# Replacements at the interface of a nanobody and a RelE/ParE family toxin

Target, a type II toxin-antitoxin system RelE/ParE family toxin from Pseudomonadota: MTYELAFVESALKEWRKLAAPLREQFKAKLRERLVRPHVPSARLHGLPDCYKIKLRAAGYRLVYQVDDKIVLVTVIAVGKRSKSDVYRAAEGRAKR

Starting binder, a nanobody: EVQLVESGGGLVQAGGSLRLSCVASGIYLGFDSMAWYRQPPGNERDWVATIQIRRIEYADSVKGRFTVSRDNAKNTLYLQMNSLEPEDTATYYCWDYIDNIWGQGTLVTVSS

The site spanned the toxin's N-terminal strand and neighbouring helices, which carried hydrophobic L12 and W15 and basic R16, R23, K27 and R31. Initially, the nanobody's CDR1 loop lay against target E24 and R31, CDR2 along the strand at target E4, and CDR3 around target W15.

All structures were predicted, and effects on binding were judged from those modelled interfaces rather than measured. Each mutant was built from and compared with the template, the best design up to that point. Replacements were always in the binder, and numbering is sequential along each chain, not an antibody scheme.

## The three loops across the site

D32->N + R55->Q + Y97->G + D99->E was predicted to be severely damaging. Glycine kept the backbone hydrogen bond to target R16 but had no side chain to rest on target L12, while binder E99 preserved the salt bridges to target R23 and K27. Binder N32 gained hydrogen bonds to target E4 and L5, yet the nanobody shifted, and its I53 and R54 lost their backbone bonds to target E4. That disturbance of the strand may have outweighed the gains.

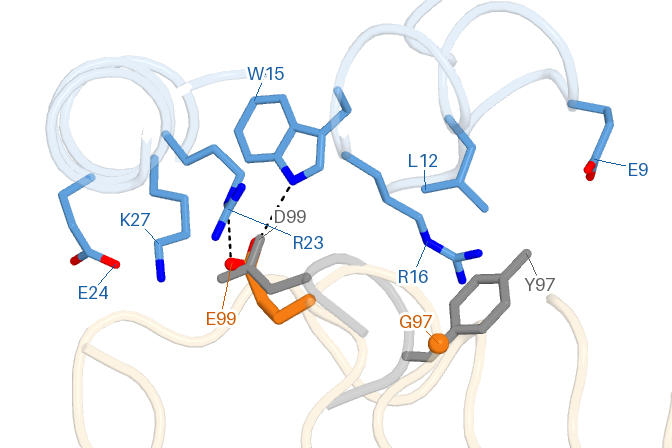
D99->E and Y97->G near target L12, W15, R16, R23 and K27, with old side chains gray, new ones orange and target residues blue. Only one of the repeated predictions is pictured each time, with dashes for its possible hydrogen bonds; the text counts only contacts that most of the models share.

With F31->I + Q52->R, computed binding went up. Binder F31 had only grazed target R31, whereas isoleucine nestled among target L5, K27, R31 and L34. Binder R52 lay against target E4 as glutamine had, and binder Y28 gained backbone hydrogen bonds to target E24 and K27. A branched aliphatic group plausibly suited this patch of leucines and long side-chain stems, though neither replacement was tested alone. This mutant became the template.

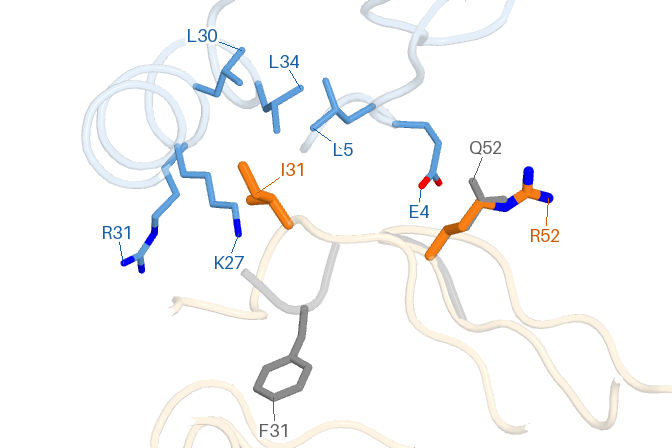
F31->I and Q52->R near target E4, L5, K27, R31 and L34, with the old binder laid onto the new pose.

I27->G + R52->K + Y97->K + D99->S was predicted to diminish binding sharply. Short, neutral serine gave up aspartate's salt bridges to target R23 and K27 and its hydrogen bond to target W15, a likely cost on so basic a surface. Binder K97 also lost the packing on target L12, while binder G27 and K52 only brushed target E24 and E4, respectively.

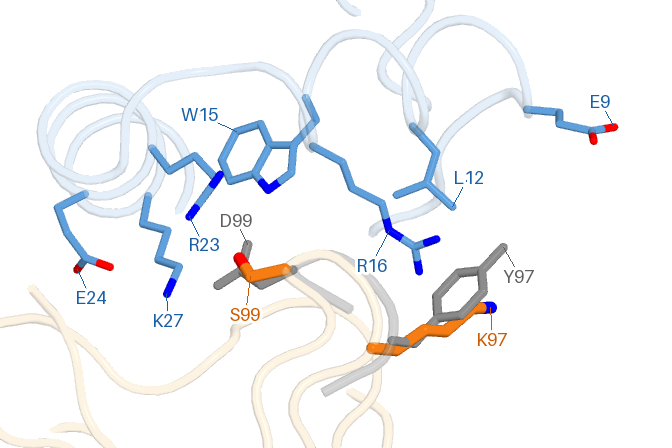
D99->S and Y97->K beside target L12, W15, R16, R23 and K27.

## CDR1 and CDR3 on the helices

Computed binding went down steeply for Y28->F + N100->D. Without its hydroxyl, binder residue 28 no longer hydrogen-bonded to target R31, and its backbone bonds to target E24 and K27 went too. Binder D100 leaned on target R16 as asparagine had, without forming a salt bridge. The template's bridge from binder D32 to target K27 and some CDR3 packing also disappeared, suggesting that both loops had loosened.

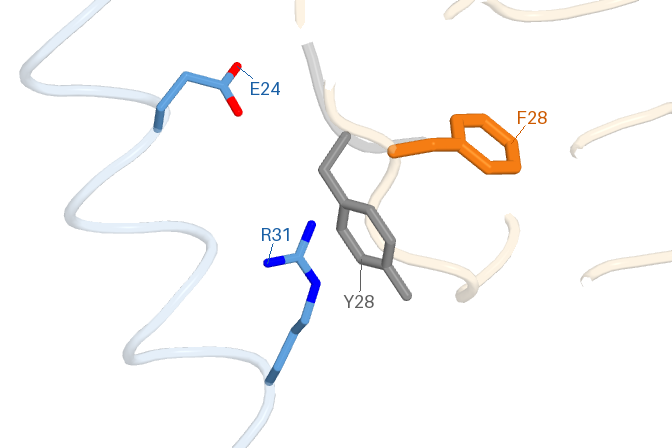
Y28->F with target E24 and R31.

Y28->R + I31->D + Y97->D + I98->V was predicted to be highly damaging. Aspartate at binder position 31 abandoned isoleucine's hydrophobic patch, and binder R28 lost contact with target K27 and R31, perhaps through charge repulsion. The smaller binder V98 still reached target F7 and W15 but not L12. A new salt bridge from binder D97 to target R16 evidently did not compensate.

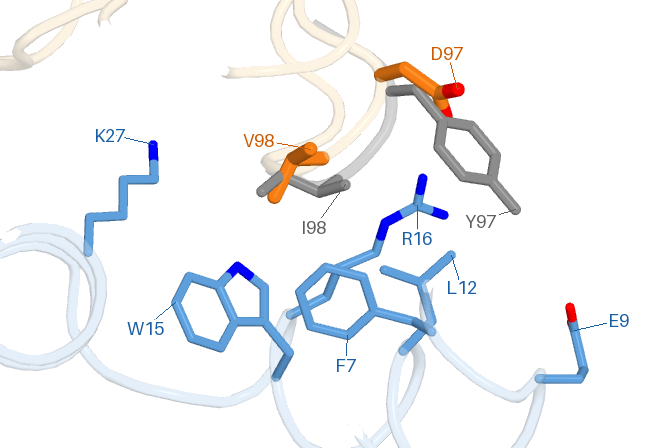
I98->V and Y97->D among target F7, L12, W15 and R16.

For Y28->W + I31->Q + D32->Y + I98->W, computed binding fell far below the template's. CDR1 largely let go: its Q31 and Y32 had no lasting contacts, and its W28 merely skimmed target R31. In a shifted pose, binder W98 lay on target L5, A6 and F7, where isoleucine had met F7, L12 and W15. The larger rings may not have fitted the earlier arrangement.

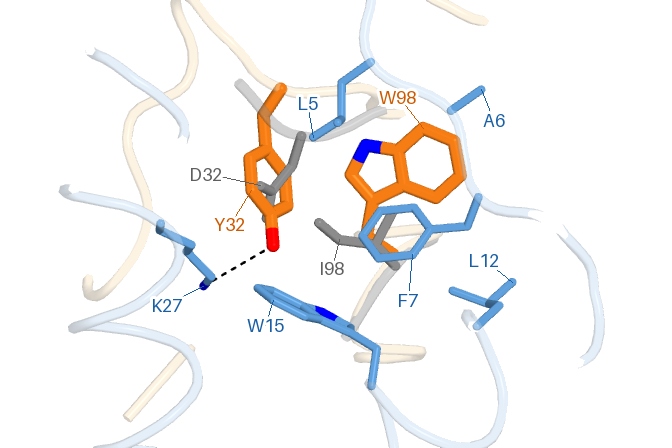
I98->W and D32->Y with target L5, A6, F7, W15 and K27.

## Binder positions 54 and 99

R54->Y + D99->V was predicted to diminish binding greatly. In the template, binder R54 touched target M1 and made a backbone bond to target E4, while binder D99 paired with target R23 and K27. Valine could not supply that charge, but the mutant had no reliable pose from which to read new contacts.

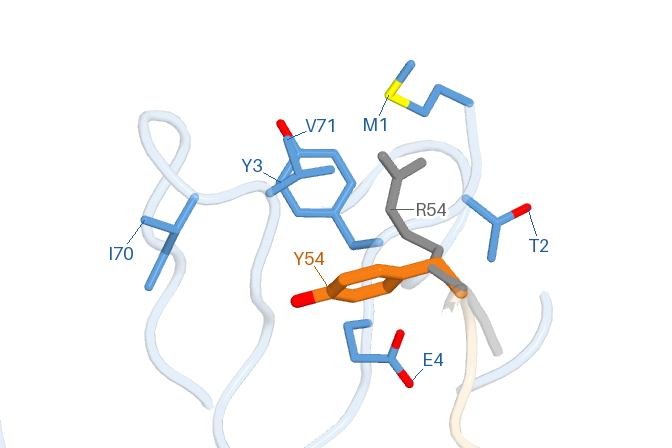
R54->Y laid onto the template's pose, near target M1, T2, Y3, E4 and V71.

D32->A + R54->F + D99->R + N100->L also sent computed binding far down. It removed the binder acids that paired with target K27 and put a positive charge at a position that had faced target R23 and K27. Repulsion was a reasonable inference, although the nanobody could not be placed with confidence.

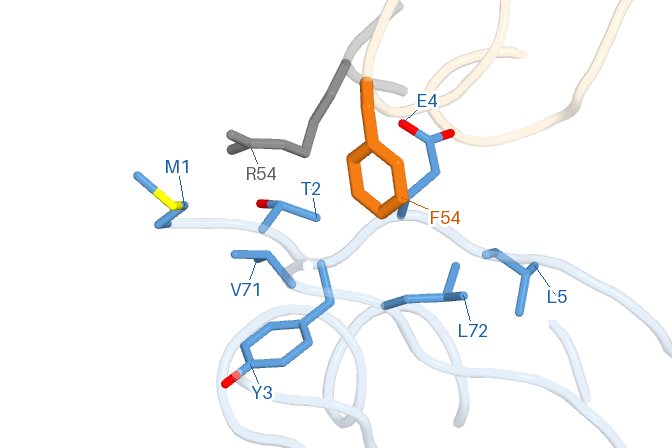
R54->F overlaid on the template's pose, with target M1 through L5 and V71.

## CDR1 beside target E24 and R31

G26->A + I27->P was predicted to be damaging. Alanine lost glycine's faint contact with target E24, and proline traded packing on that residue for a backbone bond to target R31. Neighbouring binder Y28 lost its backbone bonds to target E24 and K27. Both replacements restrict backbone freedom, so they may have reshaped the loop.

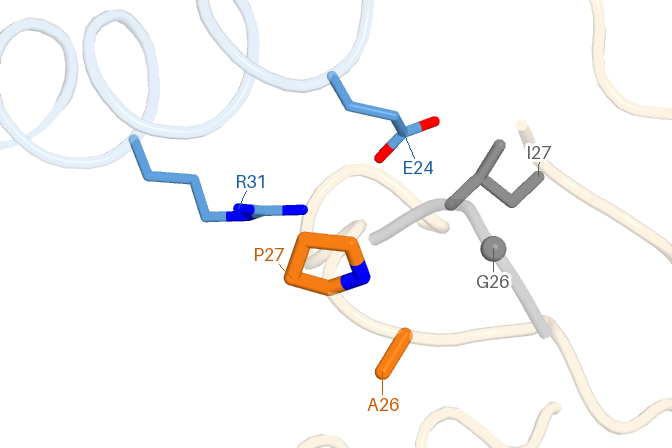
I27->P and G26->A near target E24 and R31, with the old binder laid onto the new pose.

Y28->D + L29->I + E57->D + Y97->H was predicted to boost binding. Binder D28 retained the backbone bonds to target E24 and K27 and met target R31 with a salt bridge in place of tyrosine's hydrogen bond and packing. Binder H97 preserved the contacts with target L12 and R16, and binder positions 29 and 57 had no stable contact before or after. Elsewhere, binder R54 gained contacts with target T2 and Y3. The new charge pair was a plausible explanation, though not an isolated one, and all four replacements passed into the template.

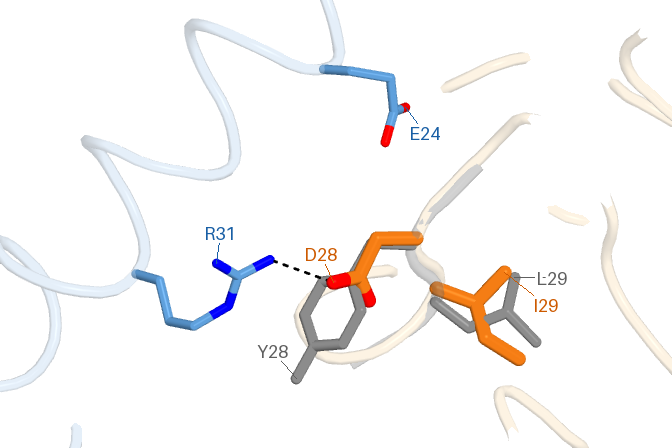
Y28->D and L29->I beside target E24 and R31.

## The patch at target W15 and the N-terminal strand

D32->N + I98->L was predicted to be tolerated, with binding about level. Neutral asparagine lost the salt bridge to target K27. Leucine stayed on target F7 and W15 but lacked isoleucine's backbone bond to target R16, and neither it nor binder H97 now rested on target L12. Those contacts therefore seemed dispensable in this setting. The template was kept.

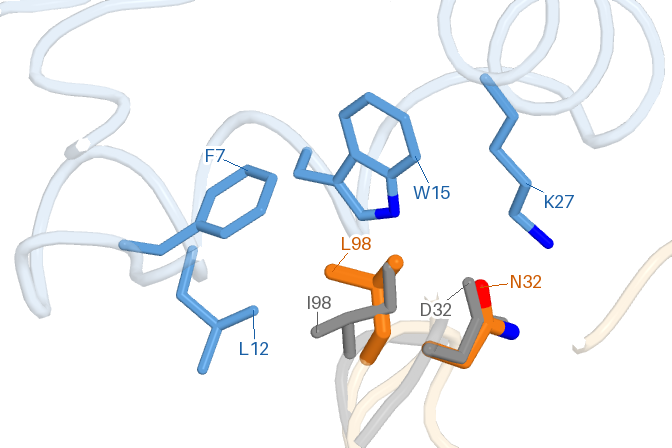
I98->L and D32->N with target F7, L12, W15 and K27.

I53->Y + R54->L left computed binding essentially unchanged. Both positions kept their backbone bonds to target E4. Tyrosine reached target L34, while leucine lay along target T2, Y3 and E4 without arginine's reach to target M1 and V71. Backbone bonding needs no particular side chain, which may explain the tolerance. Neither replacement was carried forward.

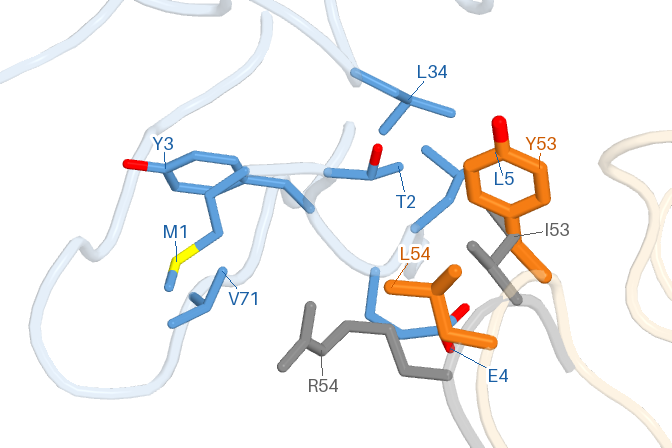
R54->L and I53->Y near target M1, T2, Y3, E4, L34 and V71.

R54->G + I98->N was predicted to be strongly damaging, and no dependable pose emerged. Glycine removed the side chain that had covered target M1, Y3, E4 and V71, while asparagine put a polar amide where isoleucine had met target F7, L12 and W15. Leucine had been tolerated at each position, so lost nonpolar surface at either could have been responsible.

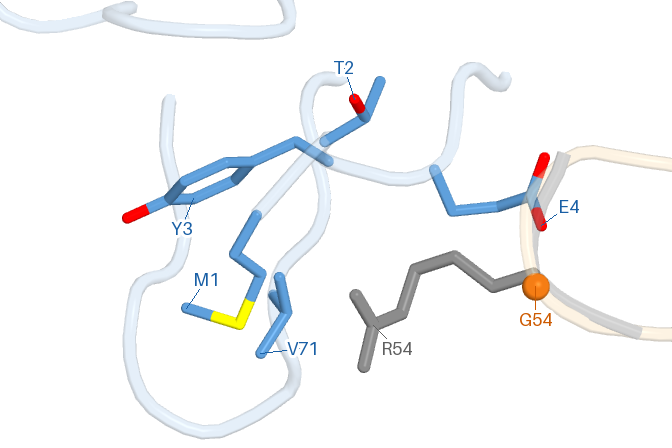
R54->G laid onto the template's pose, beside target M1 through E4 and V71.

Computed binding dropped heavily with I53->R + W95->R. Binder R53 touched target T2 and L34 and kept the backbone bond to target E4, much as the tolerated tyrosine had. Binder R95, however, brought a positive charge close to target R16, which tryptophan had scarcely touched. That repulsion seemed the likelier cause, though contacts from binder R54 to target M1 and binder H97 to target L12 also vanished.

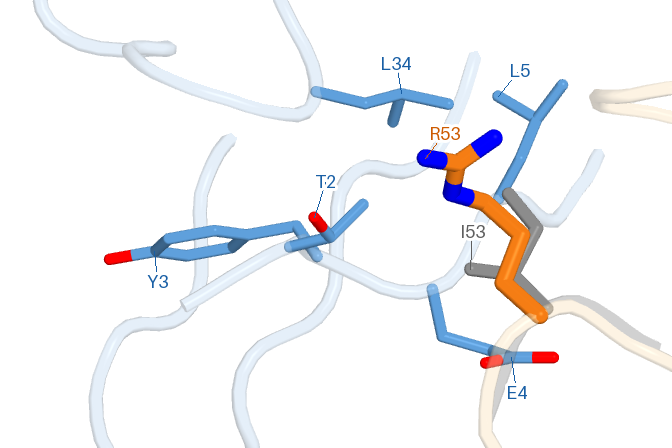
I53->R with target T2, Y3, E4, L5 and L34.

R52->H + I53->N was predicted to diminish binding. Histidine hardly reached target E4, against which the longer, positive arginine had packed. Binder N53 kept isoleucine's contacts and added a hydrogen bond to the backbone of target Y3, while binder R54 lost its bond to target T2. These small exchanges did not clearly explain the decline.

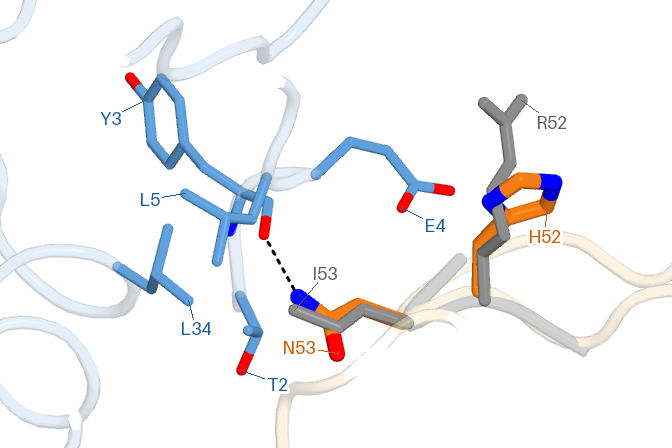
I53->N and R52->H along target T2 through L5, with L34.

## Polar and nonpolar contacts across the loops

I27->L + I53->E + H97->N + I98->D was predicted to be very damaging. The pose was too uncertain to assign contacts. Judging from the template, binder D98 would have pressed a charge against target F7, L12 and W15, and binder E53 would have set an acid beside target E4.

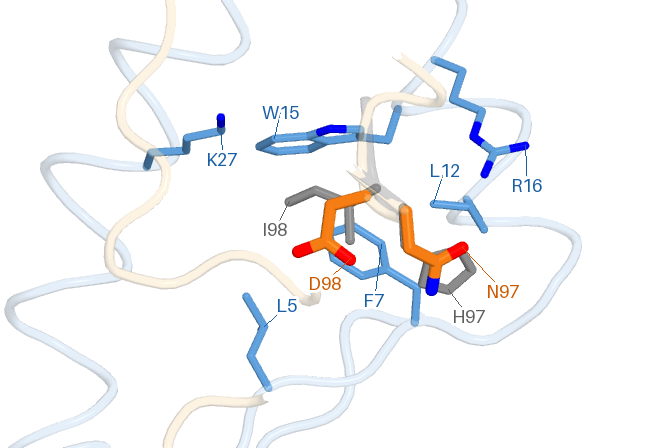
I98->D and H97->N overlaid on the template's pose, near target F7, L12, W15 and R16.

With D28->N + I31->Y + D32->W + D99->Y, computed binding went down by a wide margin, again without a trustworthy pose. The acids that had paired with target R23, K27 and R31 were gone, and a bulky ring replaced the well-packed binder I31. Both lost charge pairing and crowding may have contributed.

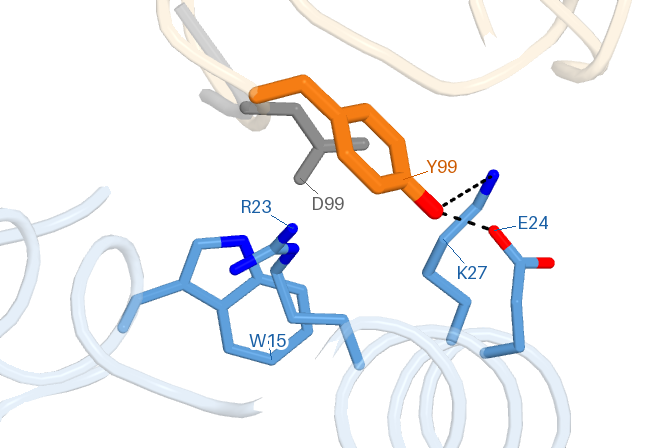
D99->Y with target W15, R23, E24 and K27.

## The whole interface

The best design carried Y28->D + L29->I + F31->I + Q52->R + E57->D + Y97->H. Its computed binding was far above that of the starting nanobody, and its interface was predicted with confidence.

Final sequence: EVQLVESGGGLVQAGGSLRLSCVASGIDIGIDSMAWYRQPPGNERDWVATIRIRRIDYADSVKGRFTVSRDNAKNTLYLQMNSLEPEDTATYYCWDHIDNIWGQGTLVTVSS

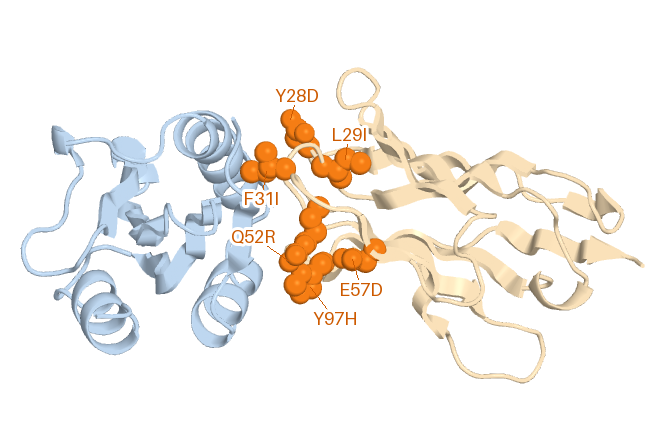
The final complex, with the target pale blue, the binder pale orange and side chains that differ from the start as orange spheres.

On the helices, the predictions favored acids facing the toxin's basic residues: binder D28 at target R31, and binder D99 at target R23 and K27. They also favored medium-sized aliphatic groups, namely isoleucine at binder position 31 against target L5 and L34, and isoleucine or leucine at 98 against target F7 and W15. Tyrosine or histidine suited binder position 97, whereas the salt bridge from binder D32 appeared optional.

Along the strand, the favored designs kept binder R52 against target E4 and backbone bonds to it from binder positions 53 and 54, where isoleucine with arginine and tyrosine with leucine served about equally.

The predictions disfavored mutants with polar groups or large rings at binder positions 31 or 98, any substitute tried for D99, glycine or an aromatic ring at 54, a stiffened start to CDR1, or new positive charges near the basic helices. Because every mutant combined replacements, these preferences for single positions remain inferences.